# RecX binder notebook: replacements at the helix 1 and helix 2 interface

Target: Regulatory protein RecX, from Pasteurellaceae: MENLALNYVLKLLAIRDYSEYELRCKMQAKAFSEQEIEQTIAKCQEKNWQNDFRFCEYFLLSRVHKGYGLQRIKQELQQKGIQNEVMQHALEQADIDWYALAQQTLAKKFPDYATVSDFKTKQKMWRFLLSRGFSQEEISEAFKAQD

Starting binder: GKLSQEEAFEIRKALRAAVLRGRKKARAEAGLEDESDLSDEEQEKEDEEFAKIGDKIIAIMERAGPASAQLKLFEKYADLFARGDEKRVEELIQ

Every structure and every binding outcome here is a computer prediction; nothing was measured at the bench.

## Trial 1: F9Y + K13H + D37K + D55T

The starting design is the first incumbent. In its helix 1, F9 packs against the target's L10, L13, A14 and W49, and K13 rests on A14. In a loop, D37 hydrogen-bonds to the target's H65 and lies against K66. In helix 2, D55 forms a salt bridge with the target's K11. All four are replaced at once.

The quadruple variant is expected to be a far weaker binder, so the incumbent stays. None of the new side chains is placed with confidence, so no new contacts can be read. D37K and D55T both remove negative charge near basic target residues, which may contribute, but the four effects cannot be separated.

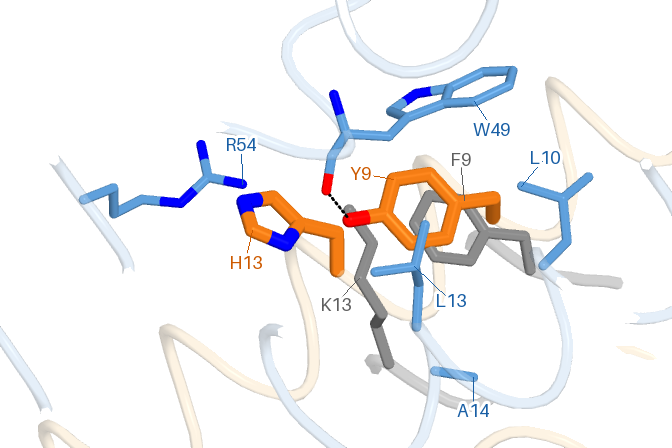
Trial 1, F9Y and K13H: old side chains in gray, new ones in orange, and target residues including L10, L13, A14 and W49 in blue. These views use one predicted model apiece and draw its polar contacts as dashes; the text follows the consensus of the predictions, so the two can differ.

## Trial 2: Q5Y + R16K + D37N + F50Y

Q5, in helix 1, packs on the target's N3 and N7, and its side chain hydrogen-bonds to the backbone of N3. R16, further along that helix, packs on the target's I15 and bonds to its backbone. D37 is the loop residue near H65 and K66, and F50, in helix 2, only grazes I15.

Predicted binding is unchanged, and the incumbent is kept. Y5 reaches E2, N3, L6 and N7 and gains a hydrogen bond to E2, while K16 repeats the contacts of R16. N37 is left with only marginal proximity to H65 and K108. Perhaps the gain at position 5 offsets the lost charge at position 37.

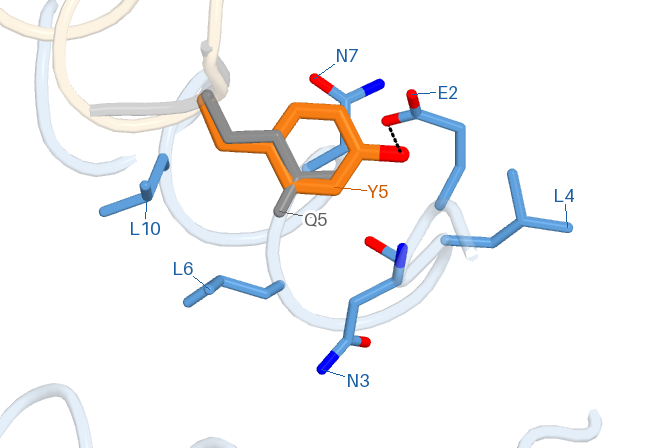
Trial 2, Q5Y, shown with target residues E2, N3, L6 and N7.

## Trial 3: F9Y + R12Y

Both replacements are in helix 1. F9 packs on the target's L10, L13, A14 and W49. R12 packs on K11 and A14, even though its positive charge lies close to that of K11.

Compared with the incumbent, which remains in place, this pair is predicted to bind far more weakly. The model is unsure where either tyrosine goes. One possible factor is that Y9 brings a polar hydroxyl to a largely apolar site, though R12Y could be equally responsible.

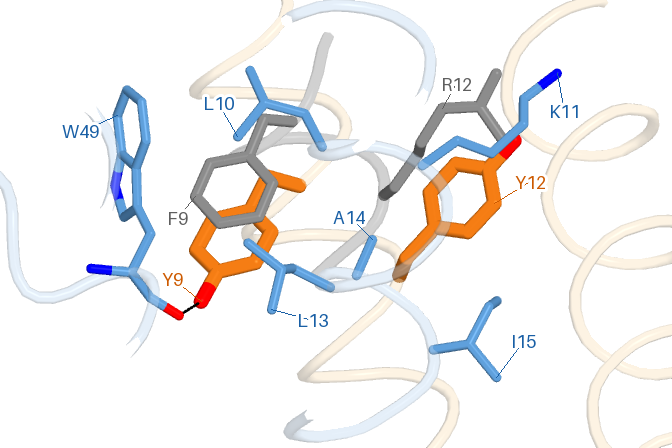
Trial 3, F9Y and R12Y, shown with target residues L10, K11, A14 and W49.

## Trial 4: F9W + S39L

F9 again gives up its place among the target's L10, L13, A14 and W49, this time to a larger aromatic. S39, in the loop before helix 2, has no steady contact with the target.

Predicted binding is sharply reduced, and the incumbent stands. W9 still packs on L10, A14 and W49 but no longer on L13, and L39 touches nothing steadily. The bulkier ring probably fits this site less well than phenylalanine does.

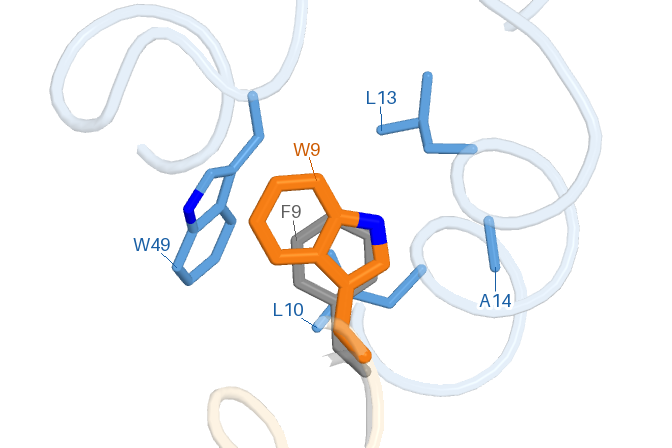
Trial 4, F9W, shown with target residues L10, L13, A14 and W49.

## Trial 5: E6D + D40K

E6, in helix 1, packs on the target's W49. D40, in helix 2, forms salt bridges with the target's R63 and K66. The first replacement shortens an acid; the second reverses a charge.

The double variant is expected to be a much weaker binder and is not carried forward. Neither new residue has a reliable position. K40 would place positive charge near two basic residues, a likely source of repulsion, but the share owed to E6D is unknown.

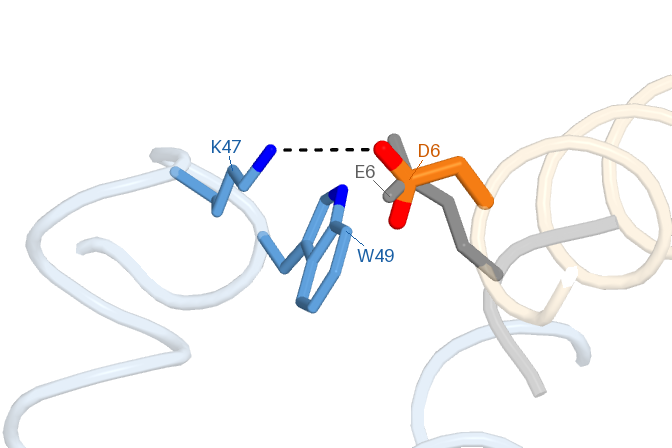
Trial 5, E6D, shown with target residues K47 and W49.

## Trial 6: Q5M + R12Y + D40E + F50M

Q5 contacts the target's N3 and N7, R12 packs on K11 and A14, D40 pairs with R63 and K66, and F50 sits at the margin of I15. Here D40E keeps the negative charge, while R12Y removes a positive one.

The incumbent survives again: predicted binding drops by a large margin. No replaced residue is confidently positioned, so the contacts offer no explanation. R12Y has now appeared in two much weaker combinations, which makes it a suspect but not a proven cause.

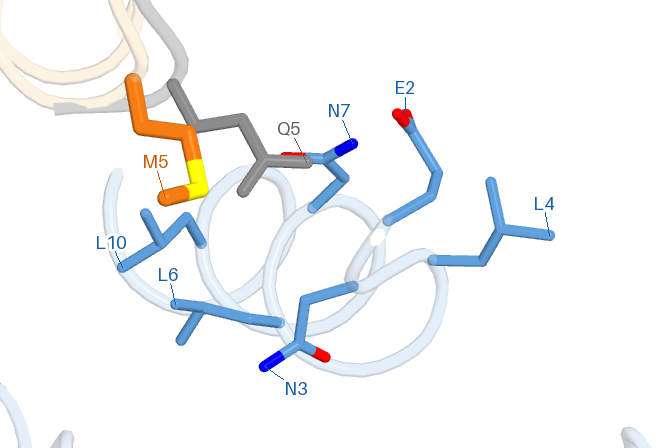
Trial 6, Q5M, shown with target residues E2, N3, L6 and N7.

## Trial 7: F9V + R12K + L38F + S39N

F9 and R12 have the helix 1 contacts already described, with L10, L13, A14 and W49 for the first and K11 and A14 for the second. L38, in the loop, hydrogen-bonds through its own backbone to the target's K66. S39 has no steady partner.

This set, too, is modelled as a far weaker binder, and the incumbent does not change. The new residues cannot be placed reliably. Valine is smaller than phenylalanine and has no ring, so F9V may leave the apolar site poorly filled; the other three replacements blur that reading.

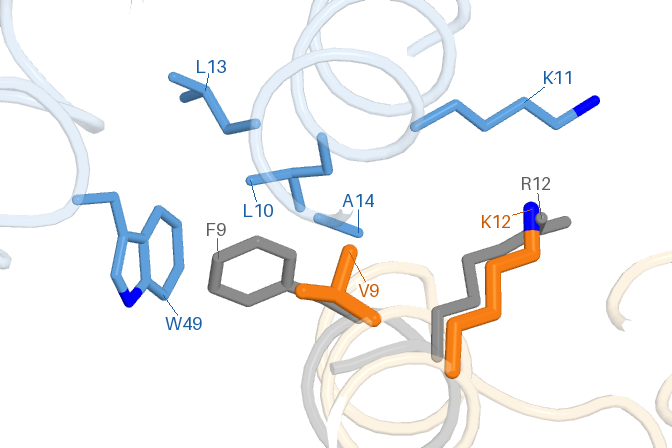
Trial 7, F9V and R12K, laid onto the earlier design's pose, with target residues L10, K11, A14 and W49.

## Trial 8: D55W

This single replacement is in helix 2, where D55 forms a salt bridge with the target's K11. Tryptophan exchanges that charge for a large aromatic surface.

Predicted binding is unchanged, and the incumbent is retained. W55 packs on the target's N7. Elsewhere, the binder's R12 no longer packs on A14, and D37 no longer packs on K66. The new packing may roughly compensate for the lost salt bridge.

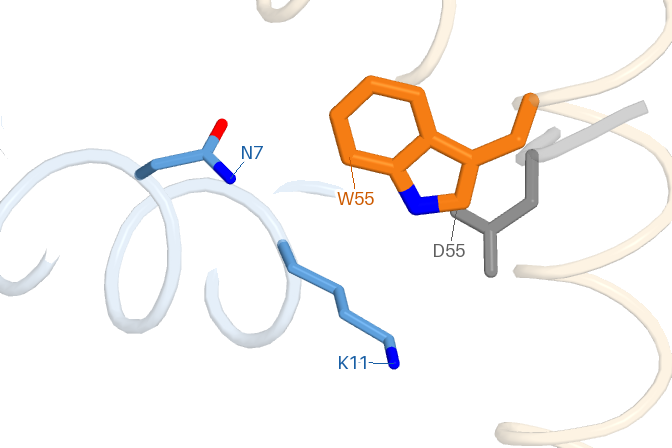
Trial 8, D55W, shown with target residues N7 and K11.

## Trial 9: F9V + D47W

F9V returns with a different companion. F9 packs on the target's L10, L13, A14 and W49; D47, in helix 2, packs on I15.

The pair is expected to bind far less strongly than the incumbent, which is kept. Neither V9 nor W47 settles into a dependable position. Reduced apolar contact at position 9 is again plausible, but D47W could also be costly.

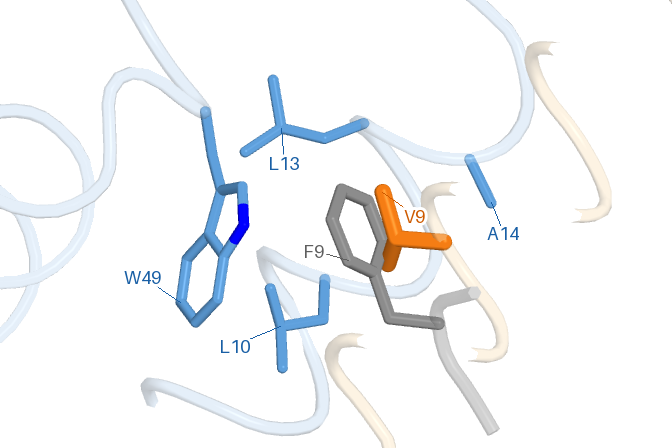
Trial 9, F9V, shown with target residues L10, L13, A14 and W49.

## Trial 10: E6M + F9M

These helix 1 neighbors both touch the target's W49: E6 packs on it alone, while F9 also reaches L10, L13 and A14. Methionine is apolar and flexible, and it has neither the charge of E6 nor the ring of F9.

Predicted binding is greatly reduced, leaving the incumbent in place. Neither methionine has a trustworthy pose. Loss of the aromatic ring at position 9 may matter, though the effect of E6M is not isolated.

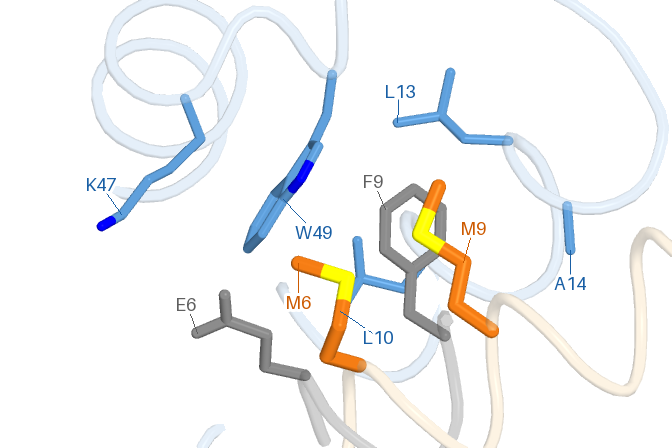
Trial 10, E6M and F9M, shown with target residues L10, L13, A14 and W49.

## Trial 11: L38E + G54L

L38, in the loop, makes its backbone hydrogen bond to the target's K66. G54, in helix 2, has no steady contact with the target.

The double variant is expected to be a stronger binder and becomes the new incumbent, so E38 and L54 are carried forward. E38 is only marginally near K66, and L54 only marginally near I15. The binder's A51 now packs on I15, while D37 loses its packing on K66. These modest shifts do not clearly explain the gain, which belongs to the pair.

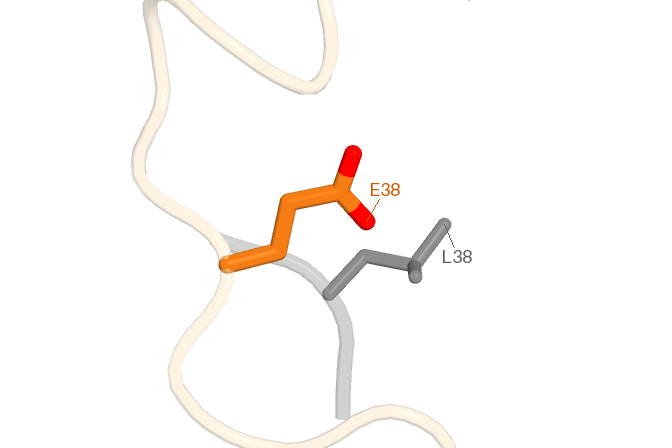
Trial 11, L38E; no target residue is close enough to be drawn.

## Trial 12: F9W + D40R

In the incumbent, F9 still packs on the target's L10, L13, A14 and W49. D40 forms a salt bridge with R63 but also lies near the like charge of the target's E76.

The variant is predicted to be far weaker, and the incumbent holds. W9 once more keeps L10, A14 and W49 but loses L13. R40 pairs with E76 and now sits near the like charge of R63. The result matches the earlier F9W trial, so the tryptophan is a likely contributor.

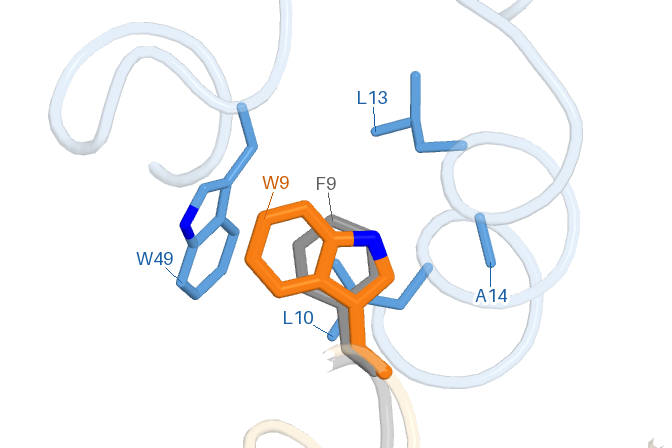
Trial 12, F9W, shown with target residues L10, L13, A14 and W49.

## Trial 13: R12E

Only R12 changes. It packs on the target's K11 and A14, with its positive charge close to that of K11. Glutamate would bring the opposite charge.

Even so, predicted binding falls steeply, and the incumbent is unchanged. E12 has no confident placement. Simple charge matching with K11 does not account for this; the packing made by arginine may matter more.

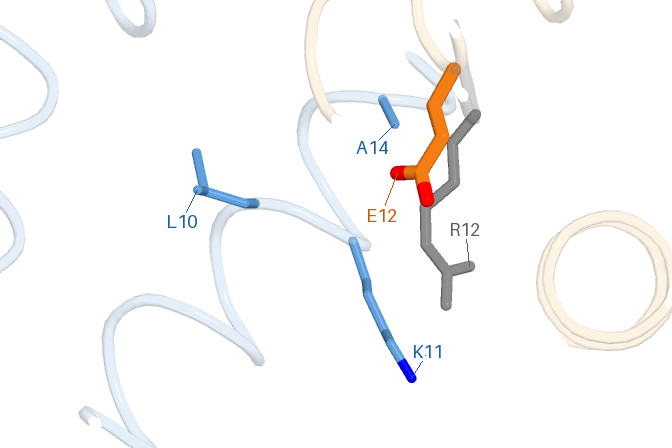
Trial 13, R12E, shown with target residues L10, K11 and A14.

## Trial 14: R16H

R16, in helix 1, packs on the target's I15, and its side chain hydrogen-bonds to that residue's backbone. Histidine is shorter and has an aromatic ring.

Predicted binding is improved, and the design with H16 is the new incumbent. H16 makes the same two kinds of contact with I15, while the binder's A51 stops packing there. The contacts do not explain the improvement, but it can be assigned to this replacement alone.

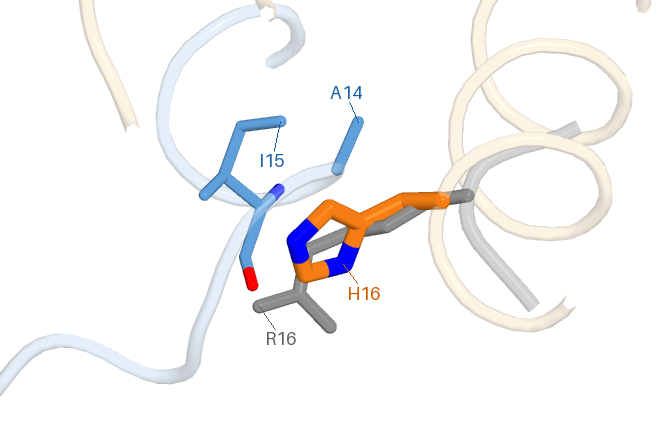
Trial 14, R16H, shown with target residues A14 and I15.

## Trial 15: F9L + D34Y

F9 keeps its four target partners, L10, L13, A14 and W49. D34, in the loop before helix 2, has no steady contact.

The variant is expected to be a far weaker binder, so the incumbent remains. L9 retains A14 and W49 but loses L10 and L13, while Y34 packs on the target's K108. The binder's Q5 also shifts toward L6, N7 and L10. Leucine's smaller, non-aromatic side chain probably fills the site less completely.

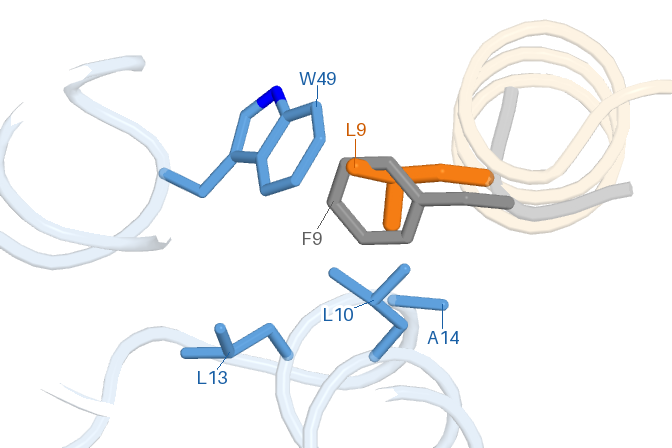
Trial 15, F9L, shown with target residues L10, L13, A14 and W49.

## Trial 16: Q5L + Q43E + E46R + I93V

Q5 packs on the target's E2 and N7, and its side chain hydrogen-bonds to the backbone of N3. Q43 and E46, in helix 2, and I93, in helix 4, have no steady target contacts.

Predicted binding is improved, and all four replacements enter the incumbent. L5 packs on L6 and N7, E43 forms a salt bridge with K66, and the binder's F50 now packs on I15. R46 and V93 still touch nothing steadily. Added apolar packing and charge pairing are plausible reasons, but the gain belongs to the group.

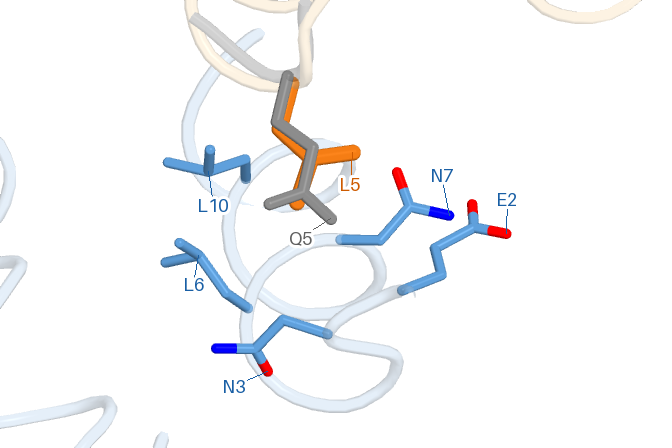
Trial 16, Q5L, shown with target residues E2, N3, L6 and N7.

## The final design

The last incumbent is the best design overall, and is predicted to bind far more strongly than the starting one. It carries Q5L + R16H + L38E + Q43E + E46R + G54L + I93V.

Final binder: GKLSLEEAFEIRKALHAAVLRGRKKARAEAGLEDESDESDEEEEKRDEEFAKILDKIIAIMERAGPASAQLKLFEKYADLFARGDEKRVEELVQ

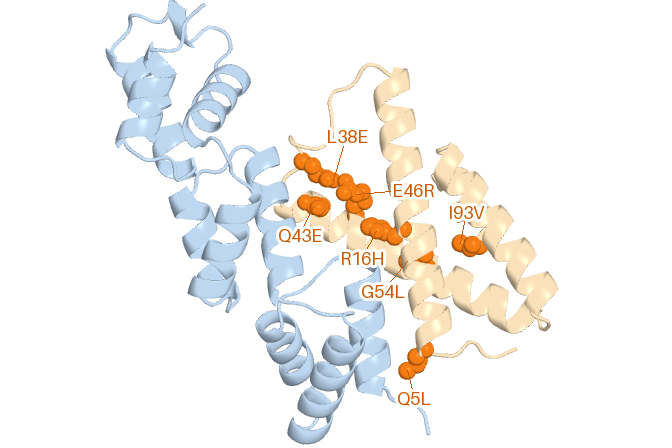
The whole final complex, with the target in pale blue, the binder in pale orange, and side chains that differ from the start as orange spheres.

## What this target wants from a binder

The predictions favor phenylalanine at position 9, against the target's L10, L13, A14 and W49. Tyrosine, tryptophan, valine, methionine and leucine all appear there only in far weaker variants. Each had company, but S39L, one partner of F9W, involved a residue without steady contact.

Position 12 favors arginine beside K11 and A14. R12E alone is sharply unfavorable; tyrosine and lysine fared badly only in combinations. At position 16, histidine against I15 is favored over arginine on its own evidence.

Position 5 accepts an apolar side chain near L6 and N7. Leucine belongs to an improved group and tyrosine to an unchanged one, while methionine appears only in a much weaker mixture. Position 6 is best left as glutamate against W49, although its replacements were never tested alone.

Along the loop and helix 2, acids at positions 37, 40, 43 and 55 suit the target's basic K11, R63, K66 and K108. Positive charge at 37 or 40 is best avoided, with the caution that it always came with other changes. Not every acid is essential: D55W alone left predicted binding unchanged.